Nanobody variants against bacterial holo-[acyl-carrier-protein] synthase

The target, bacterial holo-[acyl-carrier-protein] synthase, has this sequence: MEIGTDIIEISRIDYLRGKYPKFCSRIFTSREIAYCEQKKYPSQHYAARFAAKESILKALGKEDIGSIPFKDLEIINGPSGKPEVYFYGKARALIQKKGIKEIKVSLSHSKNYAIAIAQIW

The starting binder is a nanobody of 121 residues: QVQLQESGGGLVQAGGSLRLSCTYSGQTSSILALGWFRQAPGKERETVATISYFGDDTQYADAVKGRFTISRDNAKDTVYLEMNSLKPEDTAVYYCASAVRYSRRGSKFNWGQGTQVTVSS

Predicted structure:
């Protein structure tokens, strides 16, 4: 079992969304974008997912973390509201190669911060 | 401001096919993602399929994987939903939507007016 965690200022995500036209499309899947942009305050939801992706990459312990695009990781709430993780491309290949059976994440945010924890079995 | 117009809904027998179209216009340069959503009577609106504006990223709800295909034609400013092997459970009002890059204000998630799809048994 491996664990990763990350915390991020929501204002940093809000700044990047405003400054770089392709920021969201490079980091988040179209389904994540659709989810976040439906929310009253999208930046906190984006920030939580960003922290979740960082947490997953940290838990994987990959020396070459920069080679896996964040879009290869997707965090979507299931029917119960609980986050579920999906893997594509290079991330899917790595999950399969390492024989990873299960990955779970938990997300939270306050007024100014988003945090995530990832566990890998 | 992005405006969206759906077409192609109607009545079809179970096992049949339909193709929905949605034209988008206005300030389309700020679009991040496009999607199809549906709402059956008495139920919450749910995501059906999404597609990124800048690339090939598509995502599907589990209930429609393998049966529905989302696509986009940039030359025509149109997003499509090809629906095959339709079931009575697919009966709903289908909405096209756009997630738009926010500049200084809250979320800009734009909805079309919807098109009815009815699948008879």
């Amino acid at each position: 079992m491996e664990i990763g965690t990350d915390i991020i200022e929501i204002s940093r995500i809000d700044y990047l969304r405003g400054k770089y036209p392709k920021f969201c499309s490079r980091i988040f899947t179209s389904r994540e974008i659709a989810y976040c942009e439906q929310k009253k305050y999208p930046s906190q939801h984006y920030a939580a997912r960003f922290a979740a992706k960082e947490s997953i990459l940290k838990a994987l312990g990959k020396e070459d973390i920069g080679s896996i695009p964040f879009k290869d990781l997707e965090i979507i709430n299931g029917p119960s509201g609980k986050p579920e993780v999906y893997f594509y491309g290079k991330a899917r290949a790595l999950i399969q190669k390492k024989g990873i059976k299960e990955i779970k994440v938990s997300l939270s945010h306050s007024k100014n911060y988003a945090i995530a924890i990832a566990q890998i079995w | 401001q992005v405006q969206l117009q759906e077409s192609g809904g109607g009545l079809v027998q179970a096992g049949g096919s339909l193709r929905l179209s949605c034209t988008y216009s206005g300030q389309t340069s700020s679009i991040l993602a496009l999607g199809w959503f549906r709402q059956a009577p008495g139920k919450e609106r749910e995501t059906v399929a999404t597609i990124s504006y800048f690339g090939d990223d598509t995502q599907y709800a589990d209930a429609v994987k393998g049966r529905f295909t989302i696509s986009r034609d940039n030359a025509k400013d149109t997003v499509y939903l090809e629906m095959n092997s339709l079931k009575p459970e697919d009966t709903a009002v289908y909405y096209c939507a756009s997630a738009v890059r926010y500049s200084r204000r809250g979320s800009k998630f734009n909805w079309g007016q919807g098109t009815q799809v009815t699948v008879s048994s």

The site centres on a target helix carrying Ser30, Arg31, Ile33, Ala34, Glu37 and Gln38, with Pro21 and Lys22 in a nearby loop. Among the nanobody's binding loops, CDR1 rests on target Ile33, CDR2 hydrogen-bonds around Ser30 and Arg31, and CDR3 covers Glu37 and reaches Pro21. Numbering runs sequentially along each chain and follows no antibody scheme.

Every structure and binding effect described here is computed rather than measured. Each step changes the parent sequence, meaning the best binder so far, and is compared with it.

Is the Ser107Leu variant predicted to bind less well than the parent sequence? Yes, far less well, so serine stays. In CDR3, Ser107 hydrogen-bonds to the side chain and backbone of target Glu37 and lies against target Pro42. With leucine, the binder cannot be placed reliably. A larger, greasy side chain probably fits this polar spot poorly.

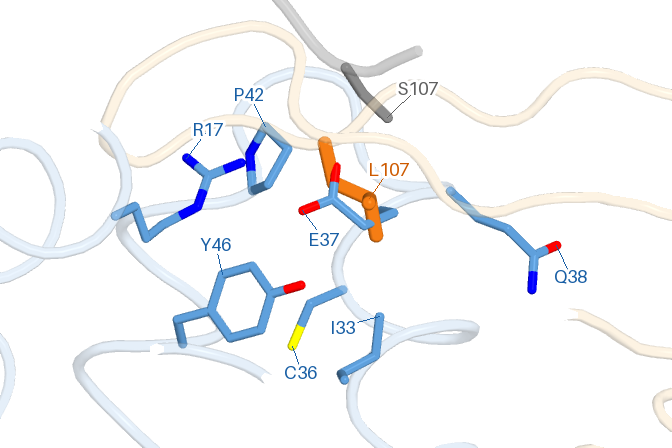
Ser107Leu is laid onto the earlier pose, with the old side chain gray, the new one orange and target residues, including Glu37 and Pro42, blue. The close-ups each come from a single predicted structure, whose polar contacts are dashed; some don't hold up in repeat predictions, and the text doesn't count them.

Does Arg104Gly make the binder stick better? Yes, predicted binding improves, and the change enters the parent sequence. Neither arginine nor glycine at this CDR3 position keeps a steady contact with the target, so contacts do not explain the gain. Glycine may let the loop settle more easily.

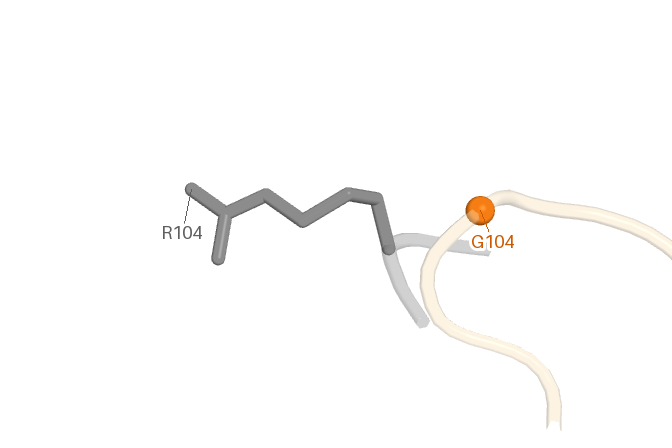
Arg104Gly is shown with no target residue near enough to draw.

If Phe109Ser went into the binder, would the complex be more or less stable? Far less stable, by prediction, and the change is dropped. Phe109 in CDR3 lies against target Ala34, Glu37 and Gln38, whereas the serine variant has no dependable binding position. A small hydroxyl group presumably cannot replace a broad ring covering the helix.

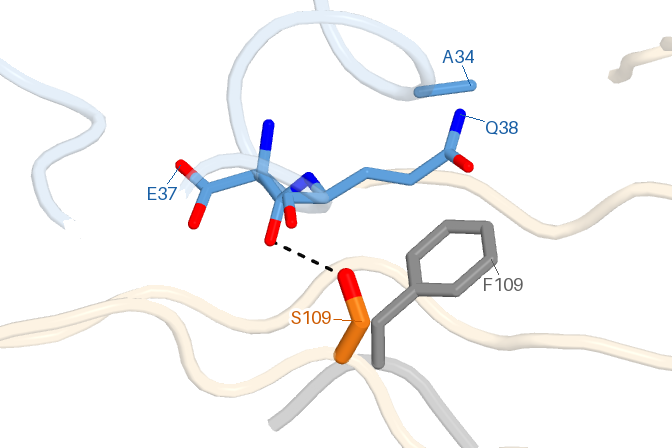
Phe109Ser is shown beside target Ala34, Glu37 and Gln38.

Does the Phe109Ala variant bind less well than the parent sequence? Yes, predicted binding is much weaker, and phenylalanine remains. The ring's packing on target Ala34, Glu37 and Gln38 again gives way to an uncertain complex. Since alanine is nonpolar, this suggests that the position needs size as well as hydrophobic character.

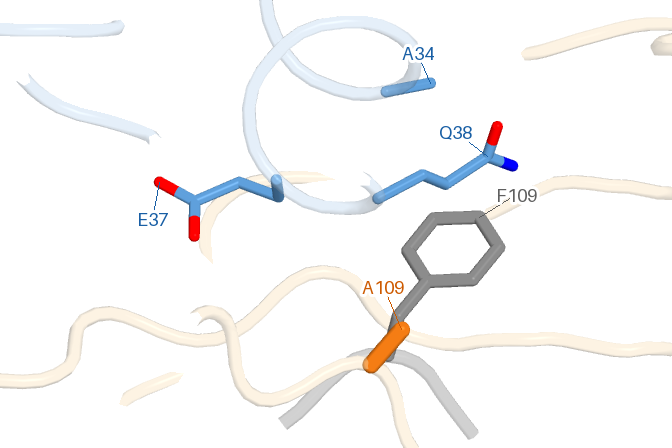
Phe109Ala appears with target Ala34, Glu37 and Gln38.

Does Phe54Asp+Tyr102Lys tighten the binder's hold? Yes, modelled binding improves, and both changes carry forward. Phe54 in CDR2 touches target Lys22 and Ser25 in the starting design but has no steady contact in the parent sequence, and aspartate has none either. In CDR3, Tyr102 only grazes target Arg17, and lysine finds no lasting partner. Elsewhere, binder Asp57 gains packing and a backbone hydrogen bond with target Ser30. The benefit may be indirect, and neither change can be credited alone.

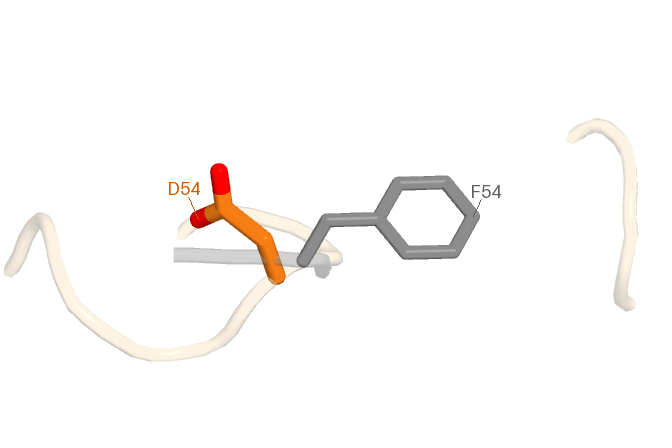
Phe54Asp is shown with no target residue in drawing range.

Would Thr50Asn make the complex more or less stable? Much less stable in the prediction, so threonine stays. Thr50 in CDR2 sits against target Ser30 and Arg31, hydrogen-bonding to the serine and to the arginine's backbone. The asparagine variant cannot be positioned with confidence. Asparagine can also form hydrogen bonds, so threonine's short, branched shape probably matters.

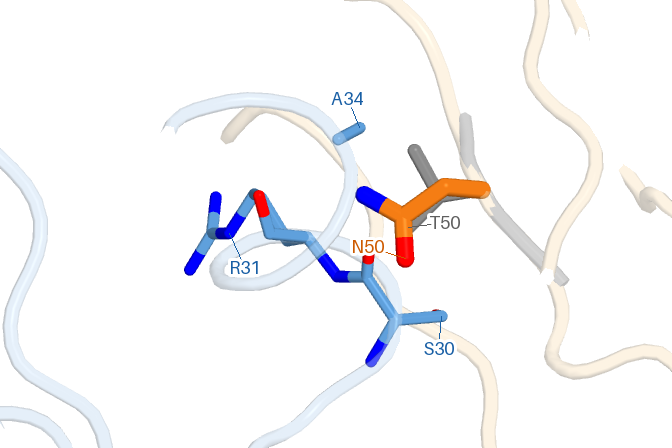
Thr50Asn is overlaid on the earlier pose beside target Ser30, Arg31 and Ala34.

Is the Val100Phe variant expected to bind less well than the parent sequence? No, about as well, and the parent sequence is retained. Both side chains at this CDR3 position merely brush target Glu37, so the ring seems to find nothing more to cover. Binder Arg101 loses a hydrogen bond to the backbone of target Gly18, with no evident net cost.

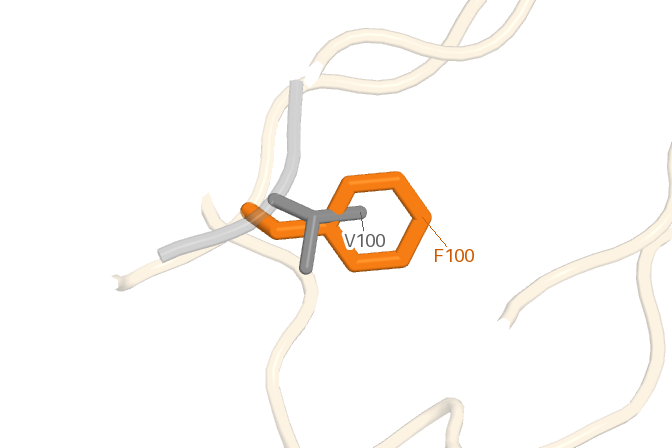
Val100Phe appears with no target residue close enough to include.

Does Leu32Asn+Phe109Asp help the binder stick? No, computed binding is far worse, and neither change is kept. Leu32 in CDR1 rests on target Ile33 and Glu37, and binder Phe109 covers target Ala34, Glu37 and Gln38. With both made polar, no reliable arrangement emerges. Aspartate may be repelled by Glu37, and because losing the ring is already so costly, the effect of Leu32Asn remains unknown.

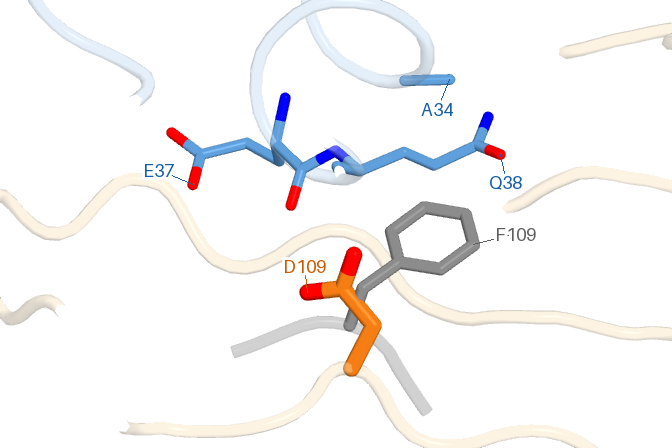
Phe109Asp is laid onto the earlier pose near target Ala34, Glu37 and Gln38.

If Ala99Asn went in, would the complex gain or lose stability? It is predicted to lose a great deal, so alanine remains. Ala99 in CDR3 fits against target Glu37, while asparagine leaves the binder's placement uncertain. There may be room for little more than a methyl group here.

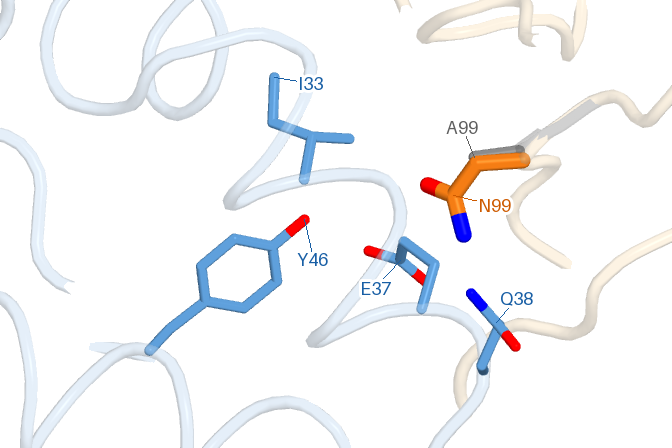
Ala99Asn is overlaid on the earlier pose with target Ile33, Glu37, Gln38 and Tyr46.

Does the Arg101Phe+Phe109Asp variant bind less well than the parent sequence? Yes, far less well by prediction, and the pair is discarded. Arg101 in CDR3 touches target Pro21 and hydrogen-bonds to the backbone of target Gly18, while binder Phe109 covers the helix. The variant has no trustworthy placement. Losing Phe109 could account for that alone, so this step says little about phenylalanine at 101.

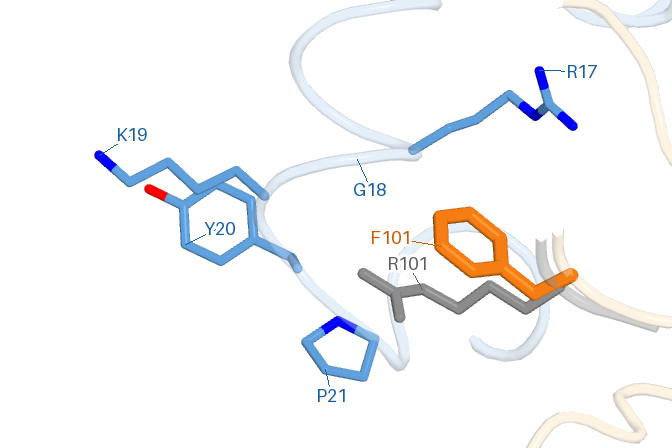
Arg101Phe is laid onto the earlier pose near target Arg17, Gly18 and Pro21.

Does Ser52Gly make the binder stick better? Yes, predicted binding improves, and glycine joins the parent sequence. This CDR2 position hardly touches target Ser30 before or after, but its neighbours rearrange. The backbone of binder Ile51 gains a hydrogen bond to Ser30, and binder Gln59 bonds to that serine's side chain and backbone. Binder Asp57 gives up its own backbone bond to Ser30 and its packing on target Thr29 and Ser30. Removing the side chain plausibly lets CDR2 fit around Ser30 more comfortably.

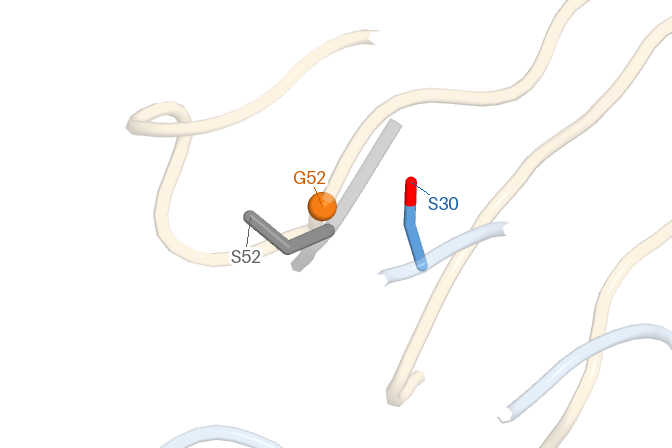
Ser52Gly is shown beside target Ser30.

With Gly106Arg+Phe109Asn, would the complex be more or less stable? Far less stable as modelled, so the parent sequence stands. In CDR3, Gly106 skims target Lys40 and Pro42, and arginine comes to rest against Lys40. Binder Ala99 also gains contact with target Ile33. However, Asn109 keeps none of the ring's contacts, and binder Ser107 loses its hold on target Pro42 and the backbone of Glu37. The missing ring is the likeliest cause, though the arginine is not tested alone.

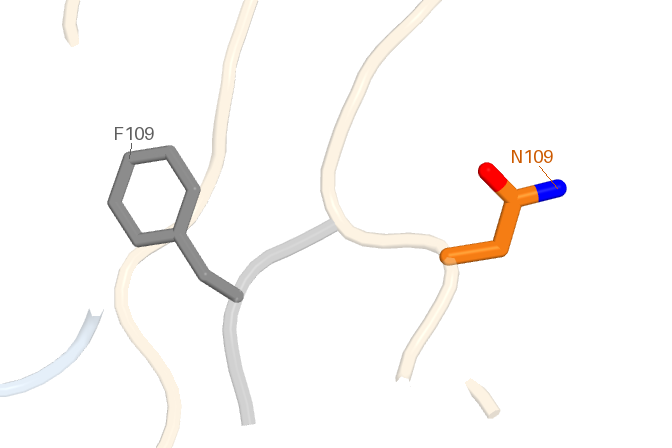
Phe109Asn is shown with the old binder laid onto the new pose and no target residue near enough to draw.

Is the Gly52Arg+Ser107Leu variant predicted to bind more weakly than the parent sequence? Yes, much more weakly, and both changes are dropped. Binder Gly52 lightly touches target Ser30, while binder Ser107 meets target Glu37 and Pro42 and bonds to the glutamate's backbone. With both enlarged, no convincing complex is found. Arginine may crowd CDR2, but Ser107Leu is damaging alone in the first step and could explain the result.

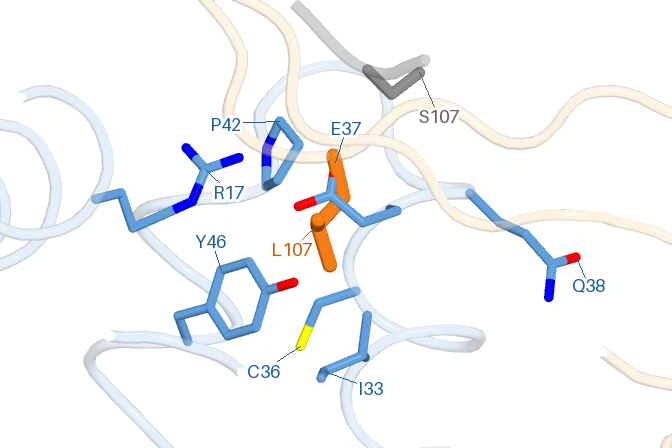
Ser107Leu is overlaid on the earlier pose among target residues including Ile33, Glu37 and Pro42.

Does Val100Ser+Arg101Asp strengthen the binder's grip? Yes, computed binding improves, and both changes are kept. Serine, like valine, only brushes target Glu37. Aspartate preserves the contact with target Pro21 and adds a salt bridge to target Lys22. That lysine also gains hydrogen bonds with the backbones of binder Ser29 and Ile31 and packing with binder Leu32, although binder Ser107 loses contact with target Pro42 and the Glu37 backbone. Swapping a positive charge for a negative one probably helps draw Lys22 in, but a contribution from Ser100 cannot be excluded.

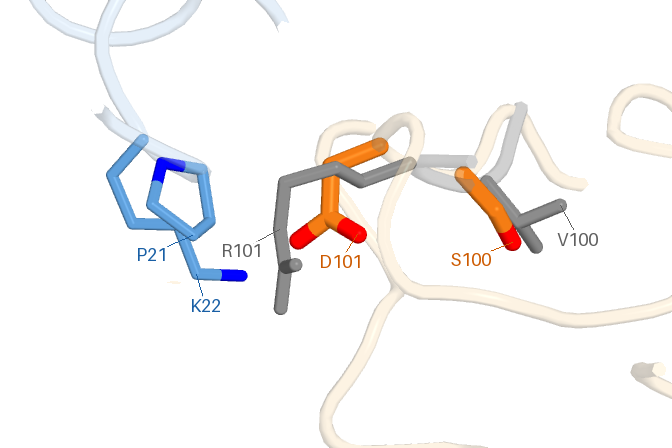
Val100Ser+Arg101Asp is shown with target Pro21 and Lys22.

If Asp54Pro+Asp101Glu went into the binder, would the complex be more or less stable? Less stable, the prediction says, so both aspartates stay. In the parent sequence each forms a salt bridge with target Lys22, and Asp101 also touches target Pro21. Neither replacement holds a steady contact, and binder Ser29, Ile31 and Leu32 all lose Lys22. Glutamate keeps the charge, so length may matter at 101, but proline removes a charge and restricts the backbone, and either change could be responsible.

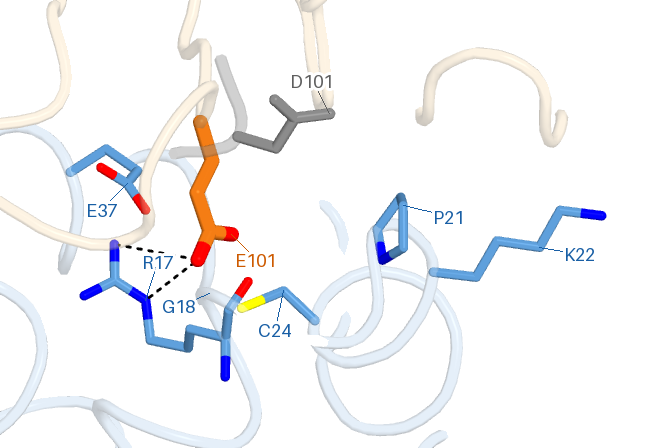
Asp101Glu appears with target residues including Gly18, Pro21 and Lys22.

The best design overall carries Ser52Gly+Phe54Asp+Val100Ser+Arg101Asp+Tyr102Lys+Arg104Gly. It is predicted to bind far better than the starting nanobody, with a confidently modelled interface. Its sequence is: QVQLQESGGGLVQAGGSLRLSCTYSGQTSSILALGWFRQAPGKERETVATIGYDGDDTQYADAVKGRFTISRDNAKDTVYLEMNSLKPEDTAVYYCASASDKSGRGSKFNWGQGTQVTVSS

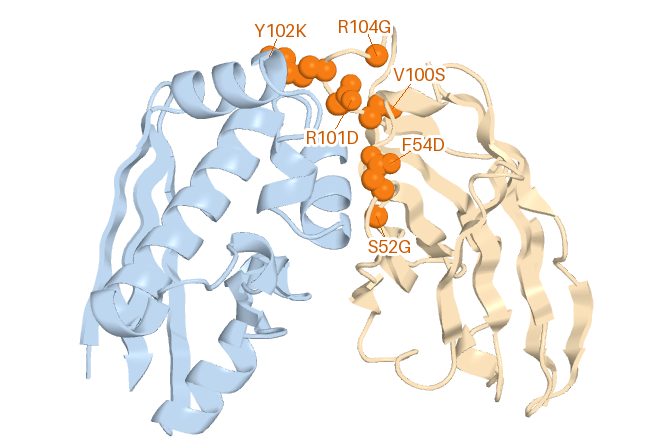
The final complex shows the target in pale blue, the binder in pale orange and the side chains that differ from the start as orange spheres.

What does this target want from a binder? Along the target helix, the predictions favor a broad hydrophobic ring at binder position 109 over target Ala34, Glu37 and Gln38, a small alanine at 99, and serine over leucine at 107. Binder Leu32 and Ala33 cover target Ile33. Around target Ser30 and Arg31, they favor a polar network from binder Thr50, Asp57 and Gln59, with glycine at 52.

Beside the helix, they favor complementary charges. In the final model, binder Asp54 and Asp101 pair with target Lys22, and binder Lys102 pairs with target Asp14, although none of these changes is tested alone. Glycine is also preferred to arginine at binder position 104, for reasons the contacts do not show. The changes to avoid are small or polar replacements for Phe109, asparagine at 50 or 99, leucine at 107, and proline at 54 combined with glutamate at 101.